Engineer: Our antibody Fv covers a surface of helices and adjoining loops on a DUF1858 domain-containing protein.

The target is: MSEKVTKDMTISEVLKKNPKTAEVFMKHGMQCLGCPSAAGETVEQAAMVHGADADKLLEELNKVFENEE

The starting Fv is: VH: QVQLVQSGAEVKKPGASVKVSCKASGYGFDASAFHWVRQAPGQGLEWMGRIIPKWDLPKYAPRLQDRVTMTRDTSTSTVYMELSSLRSEDTAVYYCARLLNDEYMTFGVWGQGTTVTVSS VL: DVVMTQSPLSLPVTLGQPASISCKSSQSLLLNNGNNLLNWFQQRPGQSPRRLIYKASNRDSGVPDRFSGSGSGTDFTLKISRVEAEDVGVYYCMQNLADILTFGQGTRLEIK

Predicted complex (target, then binder):
Amino acid sequence: MSEKVTKDMTISEVLKKNPKTAEVFMKHGMQCLGCPSAAGETVEQAAMVHGADADKLLEELNKVFENEE
Amino acid sequence: QVQLVQSGAEVKKPGASVKVSCKASGYGFDASAFHWVRQAPGQGLEWMGRIIPKWDLPKYAPRLQDRVTMTRDTSTSTVYMELSSLRSEDTAVYYCARLLNDEYMTFGVWGQGTTVTVSS
Amino acid sequence: DVVMTQSPLSLPVTLGQPASISCKSSQSLLLNNGNNLLNWFQQRPGQSPRRLIYKASNRDSGVPDRFSGSGSGTDFTLKISRVEAEDVGVYYCMQNLADILTFGQGTRLEIK
């Protein structure tokens, strides 16, 4: 069973656990996933900075983990 | 400064493969995706795919998925695009590009292009 | 896939006159923060593409202010206030909202 992504996890933590989440982040406007400014942001913080819907972002991130079964 | 330098022109026969390199400098190799875009003579721009070097994570255009492979070499800051089973319609200029529209950073950089000619 | 449609495909213009190029997308390119992930590129004869405009209306570094972008959602416009000889080339719109990039067909600008 894959781990659940939460809004308090950092982008780096999510990507380290499952690199295929990169596509989801990029779709929500987060194209510089390796930028120093983004490295320590939580999912919730990144959603605010990039004008993304945090709940929709979390839903899509967790779908990636479900598909990795 | 961000720069992308590509390998030189290639002439191939149908059925062969071609591998084009794109060497990056000036901005972190792992920070963002590299895209490959080709342009047949007199035609528009066609996206082929991208690779995210940090996680070795390619994504390909569906129409090319069975013939294209994108890889990277972190030690040389280089990405590669290999297209197999070449056909005459694959004759094109092949570009690598870093196209970044992030809230923290934005730039658009294209390599100089690599001409690949497929002739029988 | 997001389809990008440009018009006109051929645009002859008299030197010093304005030019206008339309780009329409099959899906909205508008993010929640008000940004549109729509880019404009110029490709001069024999050269690699060069980015002119990002996020629909922001000029890239070194791009003359006679170039401007406008529009939102699905309808976008690139304008050149006064065409110069160096503006000859092909202009492309491109979306990067999806992880797949798609380009318009291109608009060939020529001096008549």

Analyst: All structures and binding outcomes here are computed predictions, not measurements. Binder residues carry H: or L: for the heavy or light chain, and target residues have no prefix. Numbering is sequential along each chain. Each candidate is compared with the parent, the best design so far.

Engineer: In CDR-H3, H:L100 rests against Q31 and C32, while H:Y104 covers S37, A38, E41, V49 and H50 and hydrogen-bonds to E41. If we make L to F at position H:100 and Y to T at position H:104, do we lose affinity?

Analyst: Yes, predicted affinity falls sharply, and no reliable pose emerges. Threonine probably cannot span the tyrosine's patch, and phenylalanine may crowd its site, but the effects cannot be separated.

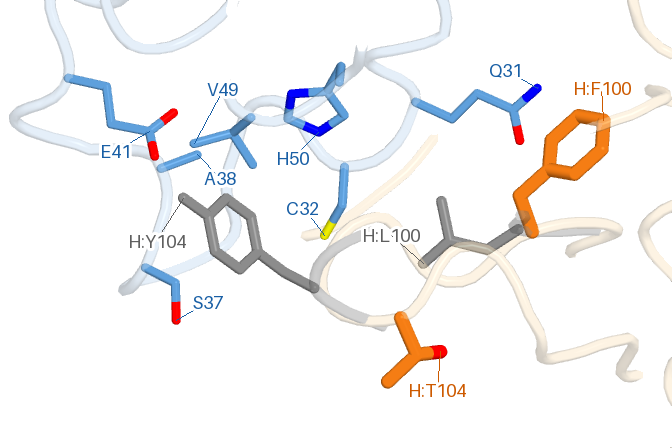
H:F100 and H:T104 (orange) overlay the old side chains (gray) in the parent's pose, near target residues Q31, E41 and H50 (blue). In every panel, a dashed line is a polar contact in that particular model; the description keeps to bonds found in a majority of the models.

Engineer: H:D102 hydrogen-bonds to H50 and the backbone of Q31 and C32. Does D to T at position H:102 make a weaker or stronger partner?

Analyst: Weaker, the prediction suggests, with the pose uncertain. Threonine likely cannot reproduce the carboxylate's network of bonds.

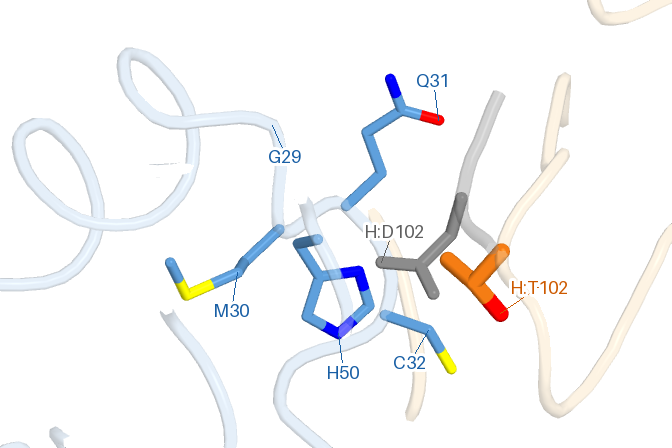
D to T at position H:102 is shown with Q31, C32 and H50.

Engineer: Take that same aspartate, D to L at position H:102, with D to H at position L:99, which touches M26 and the like-charged E23. Does the pair gain affinity?

Analyst: No, it greatly reduces predicted affinity and leaves no dependable pose. Leucine's side chain cannot hydrogen-bond, which may explain it, though the histidine could contribute.

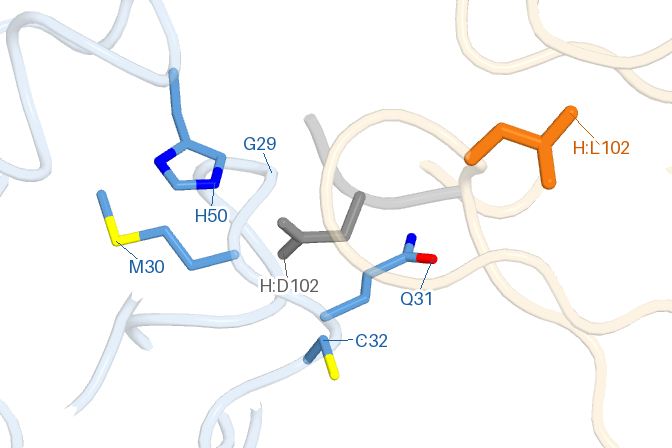
D to L at position H:102 is laid onto the parent's pose near Q31, C32 and H50.

Engineer: H:E103 lies against V49 and H50, next to the tyrosine that bonds to E41. If we make E to P at position H:103 and Y to S at position H:104, do we lose affinity?

Analyst: Yes, modelled affinity falls, and the placement is unclear. Proline may distort the loop and serine gives up the ring, so either could be responsible.

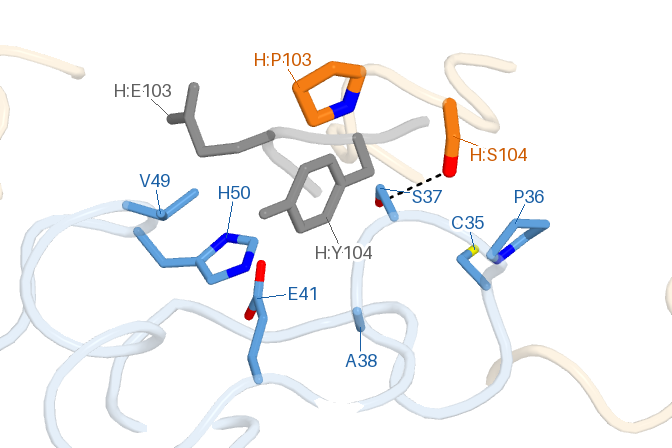
The substitutions to H:P103 and H:S104 appear with S37, E41, V49 and H50.

Engineer: H:S32 in CDR-H1 only grazes Q31. Is the variant with S to L at position H:32 a weaker or stronger partner?

Analyst: Apparently neither, as modelled, so the parent stays. Leucine reaches C32 and L:N33 bonds to the V49 backbone, but the H:A31 bond to G34 and the H:K59 salt bridge to E23 disappear. These changes may cancel.

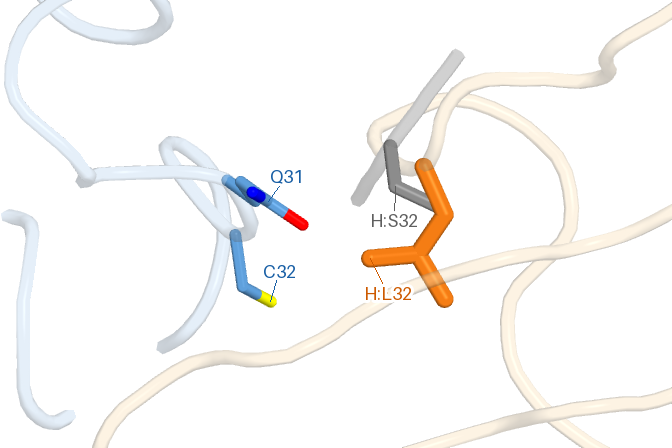
S to L at position H:32 is shown beside Q31 and C32.

Engineer: Back at the glutamate touching V49 and H50, is E to L at position H:103 a gain-of-affinity substitution?

Analyst: No, computed affinity drops steeply, with no trustworthy pose. Despite the nearby valine, this site may need a polar or acidic partner for H50, which proline also fails to supply.

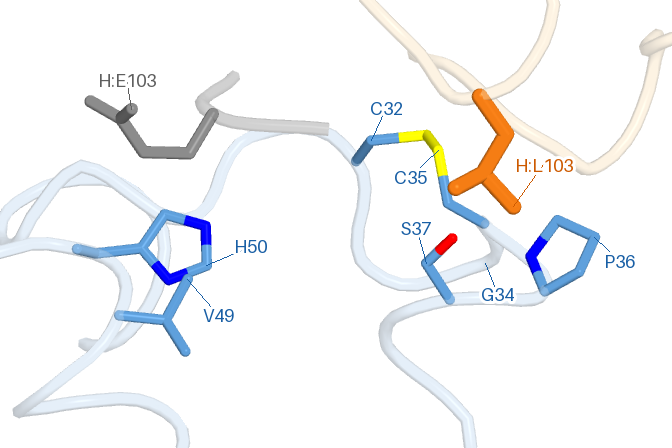
E to L at position H:103 is laid onto the parent's pose near V49 and H50.

Engineer: L:L37 in CDR-L1 hardly reaches Q31. If we make L to R at position L:37, do we lose affinity?

Analyst: No, we are predicted to gain it, and this candidate becomes the parent. Arginine contacts G29 and hydrogen-bonds to its backbone, L:N33 bonds to the V49 backbone, and L:A98 meets K27. A long hydrogen-bond donor seems to suit this target loop.

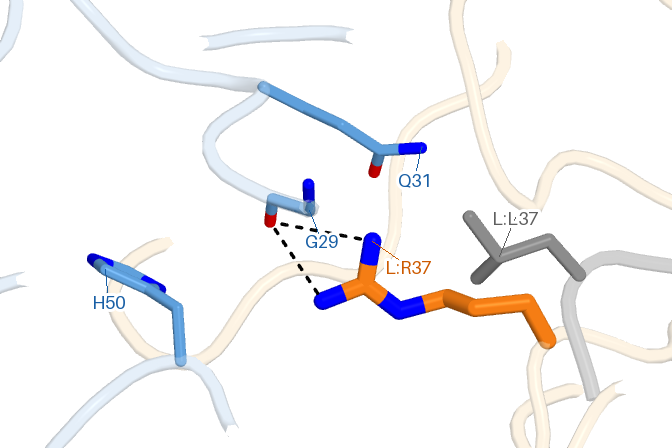
L to R at position L:37 appears with G29, Q31 and H50.

Engineer: H:N101 bonds to Q31 through its own backbone. Does N to D at position H:101 make a weaker or stronger partner?

Analyst: Stronger, by prediction, and we carry it forward. The backbone bond persists, while H:M105 loses its packing against C32, and L:R37 its packing against G29. These contacts do not explain the gain.

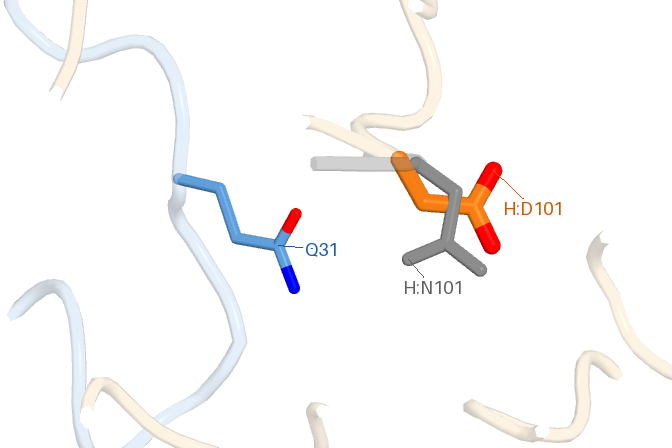
N to D at position H:101 is shown beside Q31.

Engineer: L:N32 touches G51 and shares a backbone-to-backbone hydrogen bond with it. Is N to S at position L:32 a gain-of-affinity substitution?

Analyst: No, expected affinity is about unchanged, so asparagine stays. Serine also touches G51 and bonds to its backbone, suggesting that either small polar residue serves.

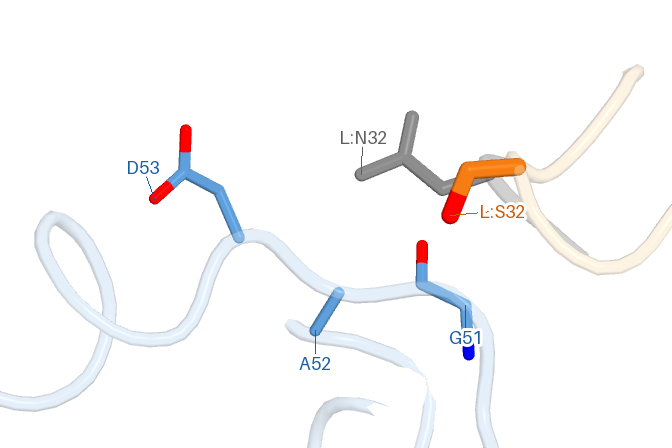
N to S at position L:32 appears with G51, A52 and D53.

Engineer: H:I52 in CDR-H2 sits against M26, and H:M105 against C35. If we make I to L at position H:52 and M to V at position H:105, do we lose affinity?

Analyst: No, predicted affinity rises, and both enter the parent. Leucine keeps the M26 contact, while valine only brushes C32 and C35. H:Y27 now meets C32, though H:K59 nears the like-charged K27. The loops may settle better, but neither substitution can be credited alone.

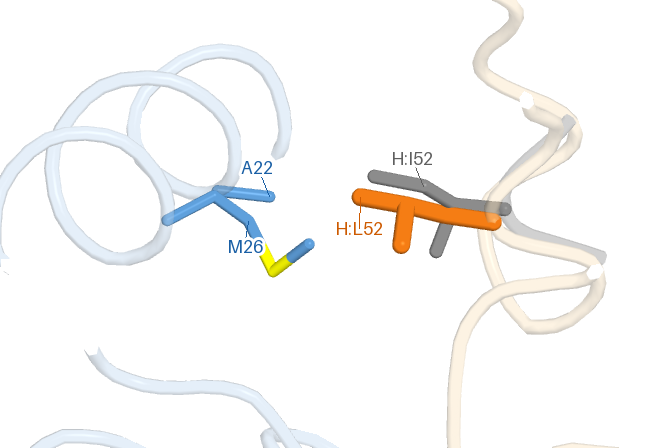
I to L at position H:52 is shown with A22 and M26.

Engineer: H:R50, also in CDR-H2, has only marginal contact with E23. Is the variant with R to K at position H:50 weaker or stronger?

Analyst: Far weaker, it appears from the prediction, with no reliable pose. So slight a contact does not explain that. Since the charge is retained, arginine's shape may matter for supporting neighbouring loops.

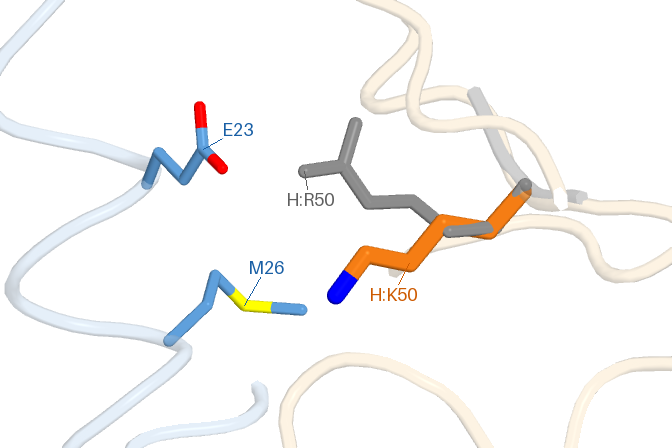
R to K at position H:50 is laid onto the parent's pose near E23 and M26.

Engineer: L:D99 in CDR-L3 touches M26 and remains near the acidic E23. Is D to N at position L:99 a gain-of-affinity substitution?

Analyst: No, computed affinity is much the same, and the parent stands. Asparagine keeps M26 and bonds to the M30 backbone, and H:K59 is no longer close to K27. Those like-charge pairings apparently cost little.

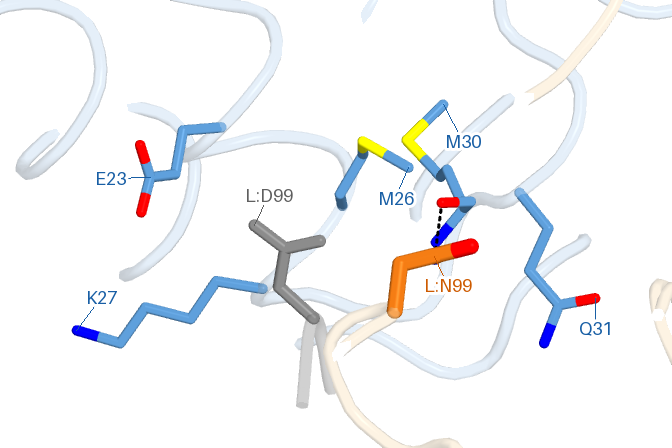
D to N at position L:99 appears with E23, M26 and M30.

Engineer: L:R37 bonds to the G29 backbone, and L:N96 now just skims Q31. If we make R to F at position L:37 and N to D at position L:96, do we lose affinity?

Analyst: Yes, modelled affinity falls a long way, and the pose is unresolved. Phenylalanine, like leucine, cannot donate arginine's hydrogen bond, though the added negative charge may also hurt.

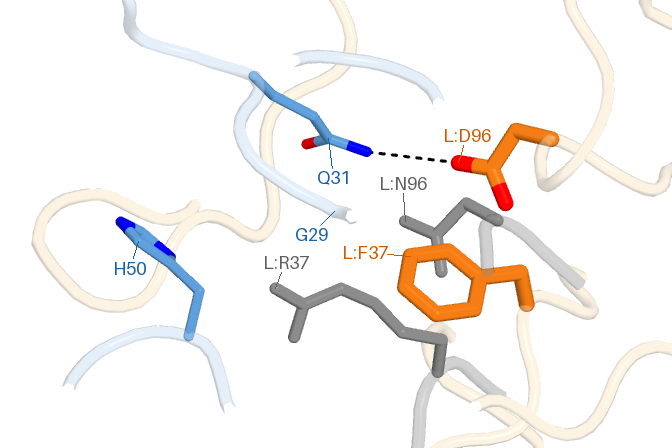
The substitutions to L:F37 and L:D96 are laid onto the parent's pose near G29, Q31 and H50.

Engineer: H:D101 now bonds to Q31 through both backbone and side chain. Does D to T at position H:101 make a weaker or stronger partner?

Analyst: Much weaker, as predicted. Only the backbone bond survives, and H:D102 loses its backbone bond and packing with Q31. Aspartate may hold this loop against Q31 better than either threonine or asparagine.

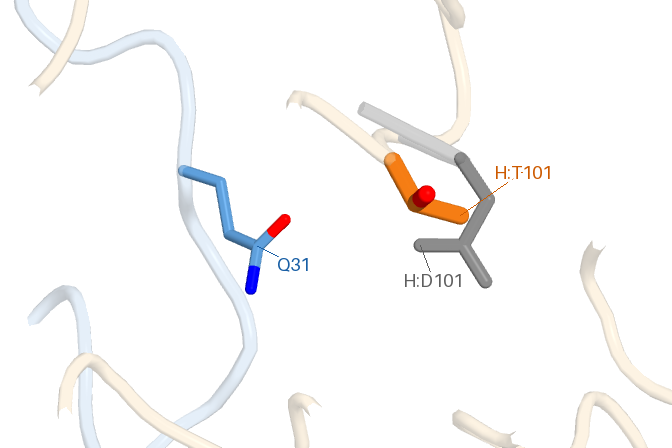
D to T at position H:101 is shown beside Q31.

Engineer: H:A31 shares a backbone hydrogen bond with G34. Is A to L at position H:31 a gain-of-affinity substitution?

Analyst: No, predicted affinity holds about level, so alanine stays. Leucine keeps the bond and lies against G34 and C35. H:D102 gains a bond to the C32 backbone, but H:Y27 loses C32, perhaps offsetting the additions.

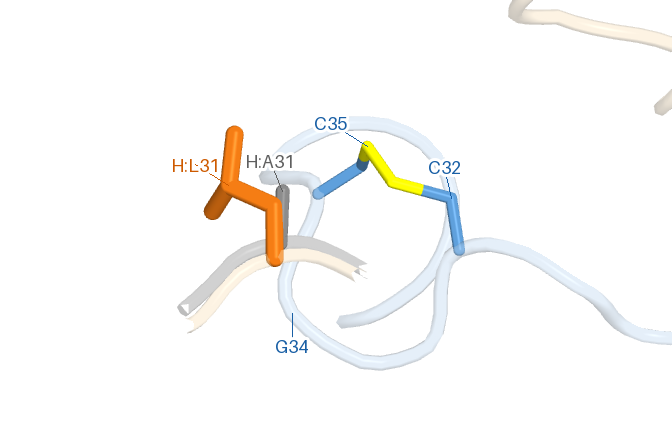
A to L at position H:31 appears with C32, G34 and C35.

Engineer: Which design comes out best overall?

Analyst: The one combining L to R at position L:37, N to D at position H:101, I to L at position H:52 and M to V at position H:105. It is predicted to bind far better than the start, with moderate confidence in its interface.

Its sequence is: VH: QVQLVQSGAEVKKPGASVKVSCKASGYGFDASAFHWVRQAPGQGLEWMGRILPKWDLPKYAPRLQDRVTMTRDTSTSTVYMELSSLRSEDTAVYYCARLLDDEYVTFGVWGQGTTVTVSS VL: DVVMTQSPLSLPVTLGQPASISCKSSQSLLLNNGNNRLNWFQQRPGQSPRRLIYKASNRDSGVPDRFSGSGSGTDFTLKISRVEAEDVGVYYCMQNLADILTFGQGTRLEIK

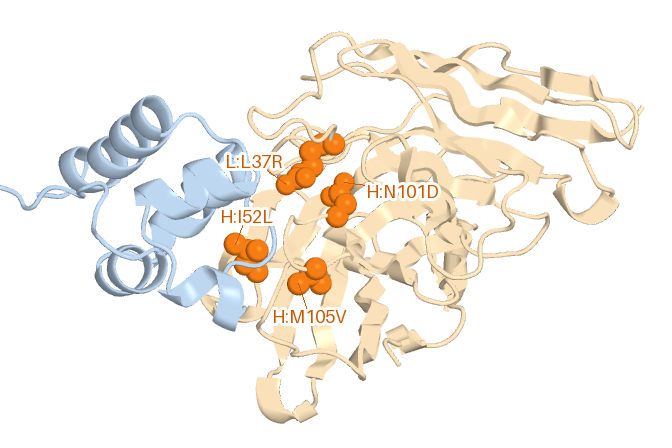
The final complex shows the target in pale blue and the binder in pale orange, with substituted side chains as orange spheres.

Engineer: What does this target want from a binder?

Analyst: The predictions favor an acidic CDR-H3 across Q31 and H50, with aspartates at H:101 and H:102 and glutamate at H:103. Tyrosine at H:104 reaches E41 and appears important, although it is only replaced in paired substitutions. They also favor a long donor, arginine, at L:37 for the G29 backbone, and leucine at H:52 together with valine at H:105. H:W55, never varied, supplies an aromatic face for L15, P19 and L33.

Positions H:31, H:32, L:32 and L:99 tolerate the single substitutions tried, without predicted gain. The predictions argue against trading the CDR-H3 acids for threonine or leucine, and against replacing H:R50, even with lysine.